The target was the arginine transport ATP-binding protein ArtP: MTSLNGPTPIALQVTGLNKSFAGRTVLHGIDLHIAVGETVCLLGPSGAGKSTLLRCLNWLEVPDSGSIHIAGQRIGVSENGSRMSERHIAHIRTQTGMVFQNFALWPHLTVLQNVMEAPLHVQRRPKAEVRAEALELLAKVGLSDKADVYPATLSGGQKQRVGIARALASKPQLLLFDEPTSALDPERVSEVLAIMQSLSQAGMTMVVVTHELEFARRRANRIVFMDHGRIVETATPAAFFSAPQTQRAQEFLSHQRHPETAVQHV

The starting binder was a nanobody, numbered sequentially along its chain: EVQLVESGGGLVQPGGSLTLSCAASGFTVSDYVMAWYRQAPGKKRELVAFIMRSGNPVYMDSVKGRFTISRDNAKNSVYLQMNSLRAEDTAVYYCAAIRGRPNRPSWGQGTLVTVSS

Backbone model:
């Protein structure tokens, strides 16, 4: 087999995306594309619009203007400009799998039921198939023995691994990670990052909002730096972390390397 | 060992149809994004169509409405149905699997399609 360069298929295309809340613009004409199998890490200060962008990609936030295409299909608005029904939006939303900072598990459903929910009730797939696949996903995240327990009995790290299994269950085109380790105890962070690394190595398309700079350095194909609702810089991890091109990226990395920047006075 | 073997190329008249096949071994096609590329003489290889792990197809503008990509998981194979062929579709067609990191395709040997009167 000969390895030849060729253009990579595009999994996500965002064009001119704008979003405001109560008259305050949060996203300012965002243009972004994500290649199939690419892991993109969104970095930037708090309030830069990173989580708002992710929520627009899943249509949990409705953008004011612009377009989002997932695997060539526009979401939220038909090709003729009319709004999609809630049923169509729910089905299109299964094209993305979202992993939330606060887990977002249904507390009254078992672990297995949480993982089965979208493929069974939104995608209307046969229950026996869905159950078998959900059990396989739980095995892949190391939770085979937890299928019949409820989320309240789980550690934060275990809850997040359930969230990853749930996100995978609908066979999404891409995974969206919104600060997946920020609510975890430090000893649990490595468990979640290891699964994310495994998914990235298997070629899963991923968009990750994280403060885990070592994960971004080691596993991202591309860093997208956001500030004040704009994409300010896009680079490989090597270029971004060693030689950031913009002053805002340089300032961001300086604060991360030296989180205590206050000068001690005599 | 990972292998991709394309077949089904040939000579066809403008407006004609062909079906290309890609048989895969050493991996499961439904675990990866599978794509068709083409390369005309003296040109860079270009993307034609791809099929996501979910089975959703995506087409480049030059072939949209004329070509159909599909996948048969039982045969571990991917197909490209080409209709309404034009002279500019003449190329060597390659099947690819989008695998690993960095995201680099595994390629087949290619199959020649010639569209000529």
């Amino acid at each position: 087999m000969t390895s030849l360069n060729g253009p990579t298929p595009i999994a996500l295309q965002v064009t001119g995306l704008n979003k405001s809340f109560a008259g305050r613009t949060v996203l300012h004409g965002i243009d972004l594309h994500i290649a199939v199998g690419e892991t993109v890490c969104l970095l930037g200060p708090s309030g830069a619009g990173k989580s708002t962008l992710l929520r627009c990609l899943n249509w949990l936030e409705v953008p004011d203007s612009g377009s989002i295409h997932i695997a060539g299909q526009r979401i939220g608005v038909s090709e003729n400009g009319s709004r999609m029904s809630e049923r169509h939006i729910a089905h299109i939303r299964t094209q993305t799998g979202m992993v939330f900072q606060n887990f977002a598990l249904w507390p009254h459903l078992t672990v297995l039921q949480n993982v089965m929910e979208a493929p069974l009730h939104v995608q209307r797939r046969p229950k026996a198939e869905v159950r078998a696949e959900a059990l396989e996903l739980l095995a892949k995240v190391g939770l085979s023995d937890k299928a019949d327990v409820y989320p309240a009995t789980l550690s934060g790290g275990q809850k997040q691994r359930v969230g990853i299994a749930r996100a995978l269950a609908s066979k999404p085109q891409l995974l969206l990670f919104d600060e997946p380790t920020s609510a975890l105890d430090p000893e649990r962070v490595s468990e979640v990052l290891a699964i994310m690394q495994s998914l990235s190595q298997a070629g899963m398309t991923m968009v990750v909002v994280t403060h885990e700079l070592e994960f971004a350095r080691r596993r991202a194909n591309r860093i997208v730096f956001m500030d004040h609702g704009r994409i300010v810089e896009t680079a490989t991890p090597a270029a971004f972390f060693s030689a950031p091109q913009t002053q805002r990226a340089q300032e961001f990395l300086s604060h991360q390397r030296h989180p205590e920047t206050a000068v001690q006075h005599v | 060992e990972v292998q991709l073997v394309e077949s089904g190329g040939g000579l066809v008249q403008p407006g004609g149809s062909l079906t290309l096949s890609c048989a895969a071994s050493g991996f499961t096609v439904s675990d990866y994004v599978m794509a068709w590329y083409r390369q005309a003489p003296g040109k860079k290889r270009e993307l034609v169509a791809f099929i996501m792990r979910s089975g959703n197809p995506v087409y480049m503008d030059s072939v949209k409405g004329r070509f159909t990509i599909s996948r048969d998981n039982a045969k571990n194979s991917v197909y490209l149905q080409m209709n309404s062929l034009r002279a500019e579709d003449t190329a060597v067609y390659y099947c690819a699997a989008i695998r690993g990191r960095p995201n680099r395709p595994s390629w087949g040997q290619g199959t020649l399609v010639t569209v000529s009167s």

All structures and binding outcomes described here were estimated by computation, and none has been measured.

## Mutant 1: V33->R/N103->L

In the starting nanobody, V33 of CDR1 rested against target V36, while N103 of CDR3 had no lasting contact. Judged against this first working design, the mutant's predicted hold was far looser. No reliable binding geometry emerged. A long, charged arginine may have suited the nonpolar contact poorly, although the two substitutions could not be separated.

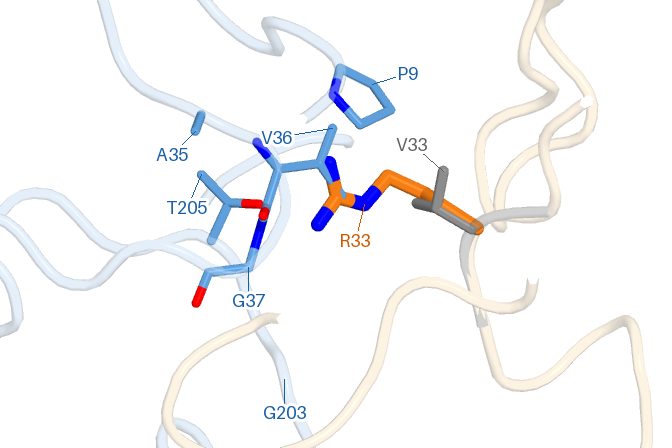
V33->R is overlaid on the earlier pose, with the old side chain gray, the new one orange, and target residues including P9, V36 and G203 blue. These views use one predicted model apiece and draw its polar contacts as dashes; some don't hold up in repeat predictions, and the text doesn't count them.

## Mutant 2: Y32->W/M52->Q

Binder Y32 in CDR1 grazed target A202, and M52 in CDR2 lay against target V36, A71 and Q173. The computed verdict on replacing both was a large loss. The mutant could not be placed with confidence. Polar glutamine was plausibly a poor substitute for methionine beside valine and alanine, though the bulkier tryptophan may also have contributed.

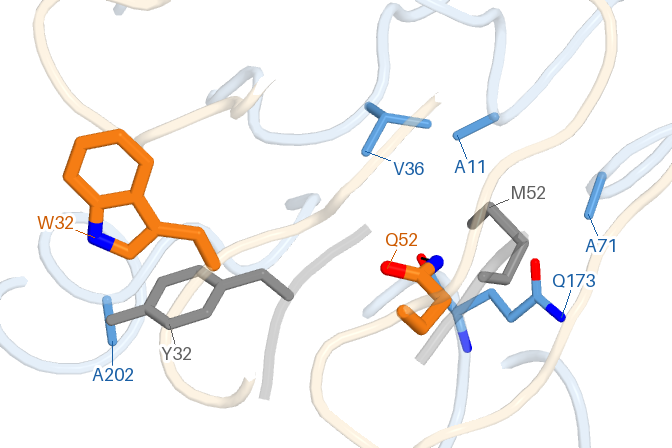
Y32->W/M52->Q is shown with target V36, A71, Q173 and A202.

## Mutant 3: M52->Q/N103->Q

The methionine touching target V36, A71 and Q173 again became glutamine, this time alongside a conservative change at the unengaged binder N103. The pair was predicted to be strongly affinity-reducing, and its orientation was uncertain. Two losses sharing M52->Q suggested that this position needed a hydrophobic side chain.

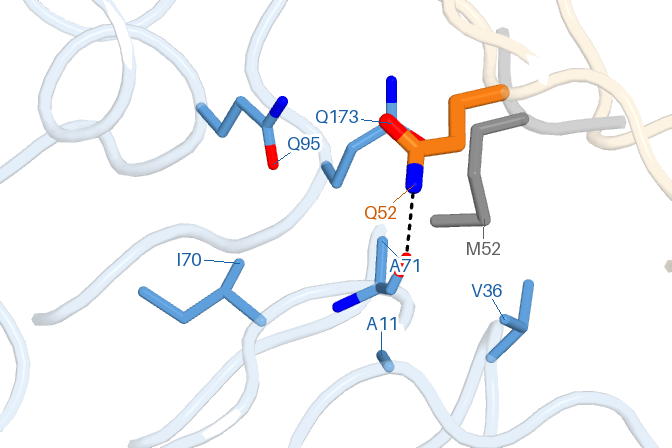
M52->Q is shown among target A11, V36, A71 and Q173.

## Mutant 4: V33->W/P57->A

These substitutions enlarged binder V33, the partner of target V36, and removed a CDR2 proline that brushed target A71. Binding was expected to be weaker than the working design's. No dependable complex was obtained, leaving both crowding by tryptophan and a more flexible CDR2 as possible causes.

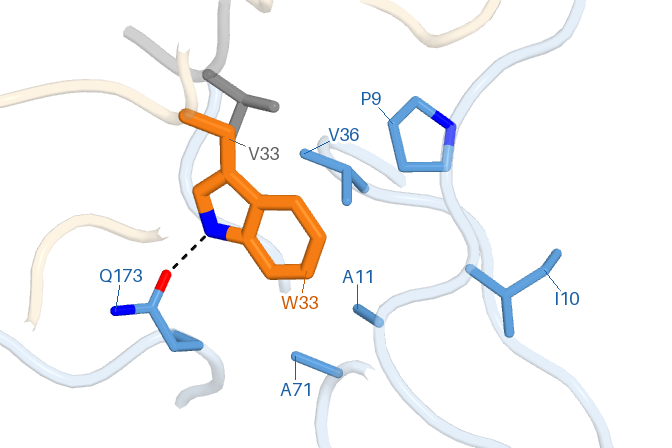
V33->W is shown near target P9, V36 and A71.

## Mutant 5: Y32->F/R53->G

Binder Y32 only skimmed target A202, whereas R53 in CDR2 hydrogen-bonded to the backbone of target G203 and leaned on M204. The mutant's modelled grip was much looser than the working design's, and its placement was unresolved. Glycine offers no side chain for those contacts and loosens the backbone, which seemed a likelier cause than the missing tyrosine hydroxyl.

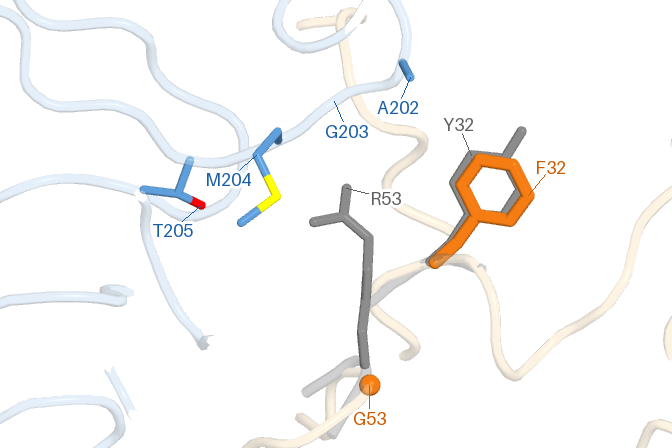
Y32->F/R53->G is overlaid on the earlier pose beside target A202, G203 and M204.

## Mutant 6: V33->L/N103->L

Leucine replaced both binder V33, which met target V36, and N103, which had no steady partner. The predicted result was a large loss, with no trustworthy pose. Hydrophobicity alone may have been insufficient at position 33, but N103->L, shared with the first mutant, could equally have been responsible.

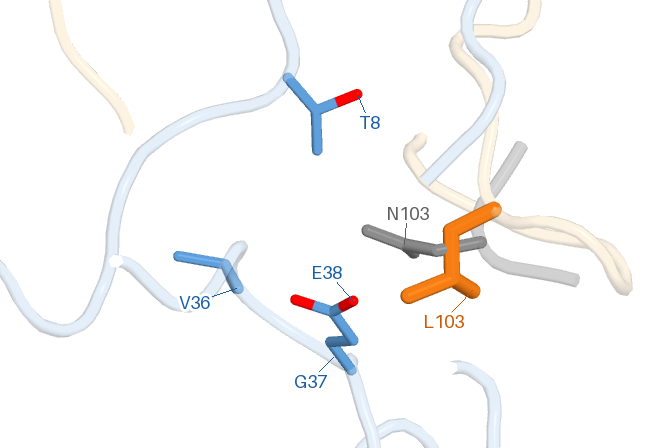
N103->L is shown with target T8, V36, G37 and E38.

## Mutant 7: S54->T/R99->K

Binder S54 in CDR2 hydrogen-bonded to target Q173, while R99 in CDR3 made no persistent contact. The pair was computed to be affinity-enhancing and entered the working design. T54 kept the hydrogen bond and also packed against Q173, K99 remained unengaged, and binder I98 lost its contact with target V36. Threonine's extra methyl group offered a plausible explanation, adding packing without sacrificing the hydroxyl, though it was not tested alone.

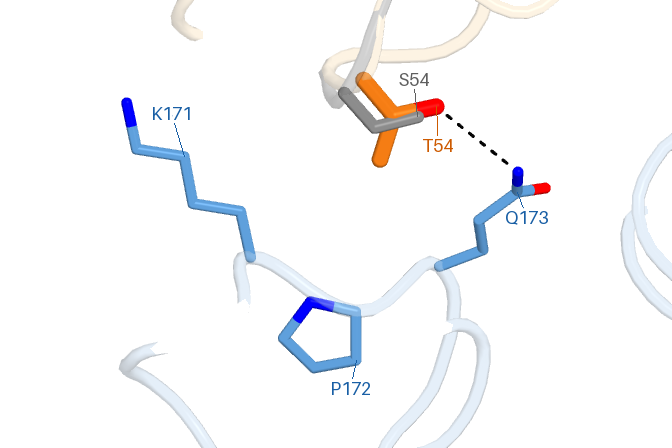
S54->T is shown beside target K171, P172 and Q173.

## Mutant 8: N56->T/P105->H

Binder N56 in CDR2 hydrogen-bonded to the backbone of target A71, and P105 in CDR3 lightly touched target N5. This mutant was expected to bind more strongly than the working design, and both substitutions were carried forward. The nanobody shifted, with T56 now hydrogen-bonding to target Q173 and H105 grazing target T8. A second hydroxyl on the glutamine may have helped, as may the altered seating itself.

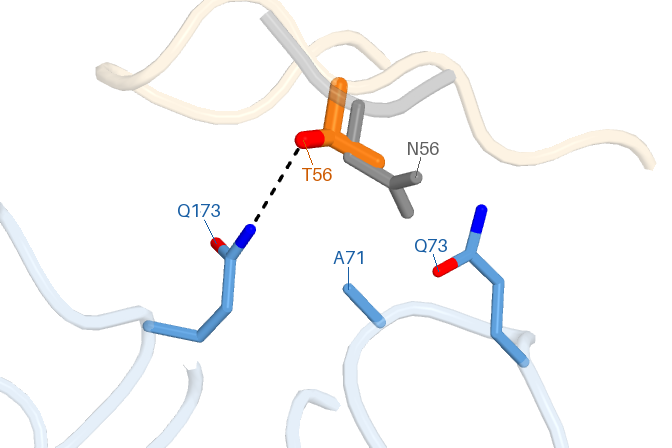
N56->T is shown with target A71, Q73 and Q173.

## Mutant 9: T54->S/T56->I

Both binder threonines that hydrogen-bonded to target Q173 were replaced. Relative to the working design, the predicted hold was far looser. S54 retained its hydrogen bond but not the packing, while I56, lacking a hydroxyl, lay against target Q73 instead. The loss was consistent with Q173 being better served by the two threonines.

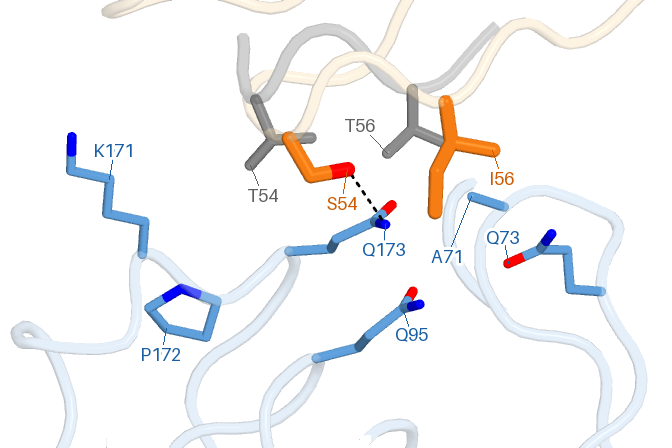
T54->S/T56->I is shown with target A71, Q73 and Q173.

## Mutant 10: P57->L/R101->Q

Binder P57 and the CDR3 residue R101 made only marginal contact, with target A71 and N221 respectively. The computed verdict was a heavy loss. Yet Q101 hydrogen-bonded to the target V36 backbone, packed against G37, E38 and N221, and bonded to N221 through its own backbone. Binder I98 regained target V36, and binder R104 bonded to the target Q201 backbone, while L57 had no stable contact. These contacts did not explain the result; the proline may have been maintaining the shape of CDR2.

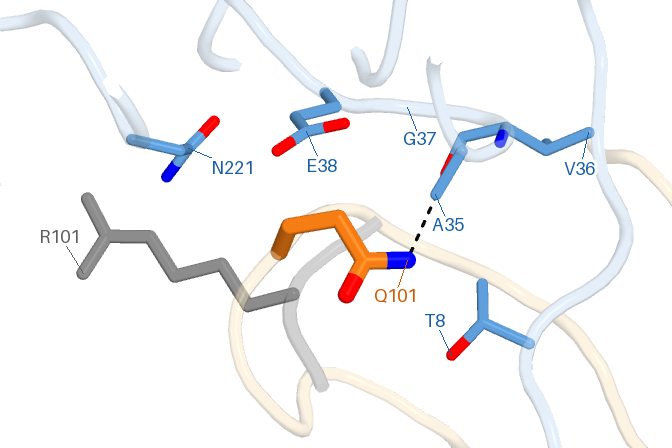
R101->Q is shown with target V36, G37, E38 and N221.

## Mutant 11: F50->S/V58->T

In CDR2, F50 rested on target P9, and V58 on target A71 and G72. The substitutions were predicted to be sharply affinity-reducing. S50 still reached P9, T58 only skimmed its partners, and binder I98 regained target V36. Both changes put hydroxyls against largely nonpolar surface, and serine probably covered the proline less well than an aromatic ring had.

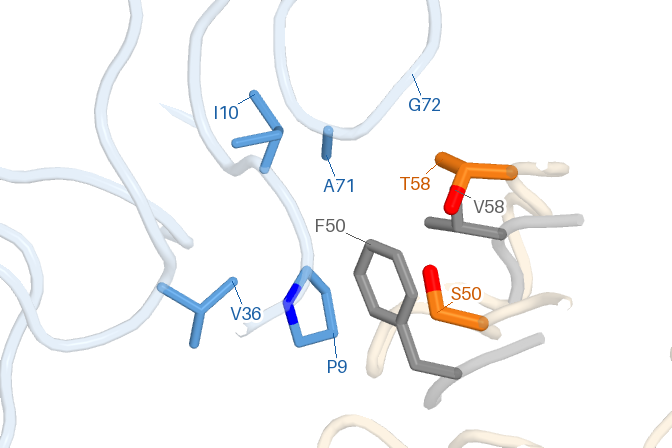
F50->S/V58->T is shown with target P9, A71 and G72.

## Mutant 12: V33->A/T54->I

Binder V33 sat against target V36, and T54 both packed and hydrogen-bonded with target Q173. Binding was expected to be much weaker than the working design's. A33 scarcely reached V36, while I54 lay against target K171 and bonded to Q173 through its own backbone. Reduced packing, the lost hydroxyl, or both could have accounted for the decline.

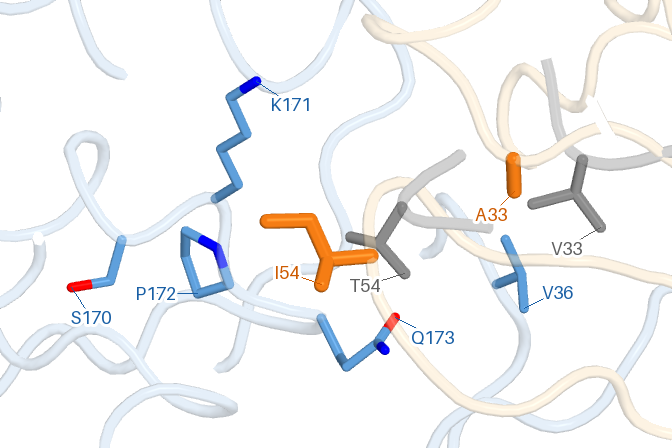
V33->A/T54->I is shown with target V36, K171 and Q173.

## Mutant 13: I98->Q/R101->F

In CDR3, I98 packed against target P9, while R101 just reached target N221. Judged against the working design, the modelled hold was firmer, and both substitutions were retained. Q98 kept the P9 contact and added a hydrogen bond to the target V36 backbone. F101 spread across target T8, A35, G37, E38 and N221, although binder M52 lost contact with target Q173. Either the amide's bond to the main chain or the ring's broad packing could have supplied the gain.

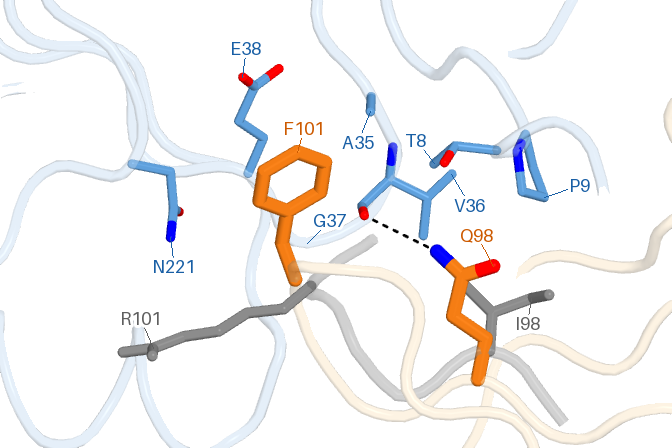
I98->Q/R101->F is shown with target T8, P9, V36, E38 and N221.

## Mutant 14: K99->M/R104->I

Two basic CDR3 residues became hydrophobic: K99, which brushed target A202 and G203, and R104, which had no steady partner. The predicted verdict was a large loss, and no credible pose was found. The sparse original contacts did not account for this, although exposed charges may have helped the loop keep a suitable conformation.

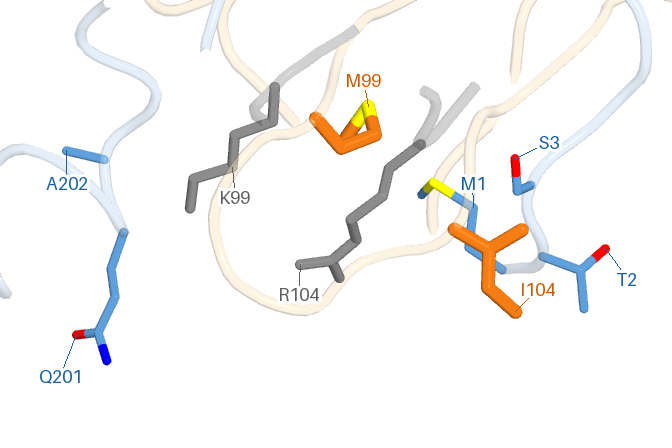
K99->M/R104->I is overlaid on the earlier pose near target T2, Q201 and A202.

## Mutant 15: F101->S/S106->F

Binder F101 covered target T8, A35, G37, E38 and N221, whereas S106, also in CDR3, had no lasting contact. The pair was computed to be roughly affinity-neutral, and the working design was unchanged. S101 only grazed G37 and N221, and F106 found no steady partner. The ring at 101 thus appeared less important than its contacts implied, pointing to Q98 in the earlier gain unless F106 compensated indirectly.

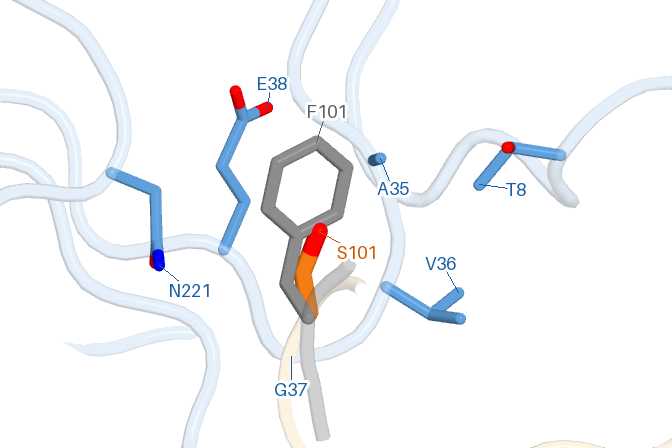
F101->S is shown with target T8, A35, G37, E38 and N221.

## Mutant 16: V33->R/S106->I

Arginine again replaced the binder valine facing target V36, now with isoleucine at the unengaged binder S106. Binding was expected to be far weaker than the working design's, and the complex could not be modelled reliably. Since position 106 had accepted a large hydrophobic residue in the preceding mutant, the arginine was the likelier cause.

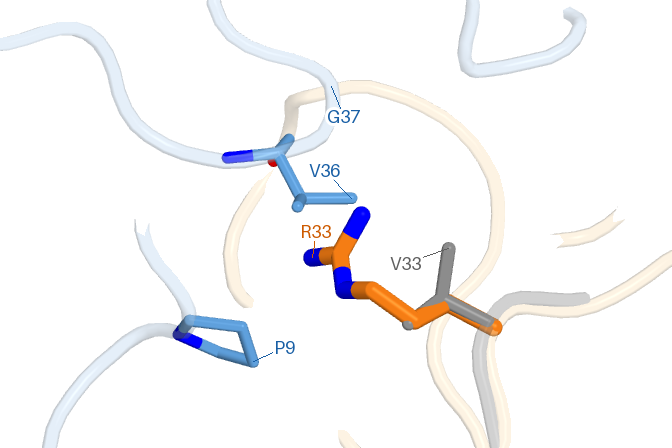
V33->R is overlaid on the earlier pose beside target P9, V36 and G37.

## The final design and the preferences of ArtP

The best design overall was mutant 13, which carried S54->T/N56->T/I98->Q/R99->K/R101->F/P105->H and was predicted to bind far better than the start, through a confidently modelled interface.

Its sequence was: EVQLVESGGGLVQPGGSLTLSCAASGFTVSDYVMAWYRQAPGKKRELVAFIMRTGTPVYMDSVKGRFTISRDNAKNSVYLQMNSLRAEDTAVYYCAAQKGFPNRHSWGQGTLVTVSS

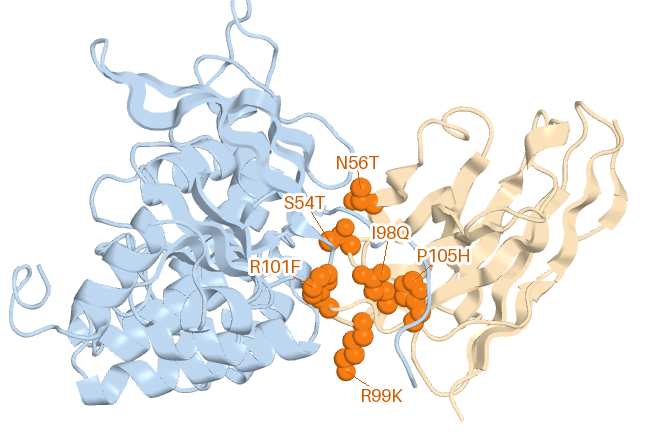
The final complex is shown with the target pale blue, the binder pale orange, and side chains differing from the start as orange spheres.

The predictions favored a closely fitted nonpolar core: binder L47 and F50 on target P9, V33 and M52 on target V36, and M52 and V58 on target A71. Framework Y37 and W107, never varied, met the target's N-terminal loop, Y37 at G6 and P7 and W107 at L4.

Around this core, the predictions favored hydrogen-bonding side chains: binder threonines 54 and 56 for target Q173, R53 for the target backbone around A202, and Q98 for that of V36. Binder N103 bonded to target T8 in the final model. Phenylalanine at binder position 101 packed broadly but appeared replaceable.

The predictions disfavored mutants that resized binder V33, made F50, M52 or V58 polar, stripped the R53 side chain, replaced P57 or N103, put isoleucine at 54 or 56, or made K99 and R104 hydrophobic. Because substitutions always came in pairs, each preference remained an inference, and added contacts alone did not guarantee better predicted binding.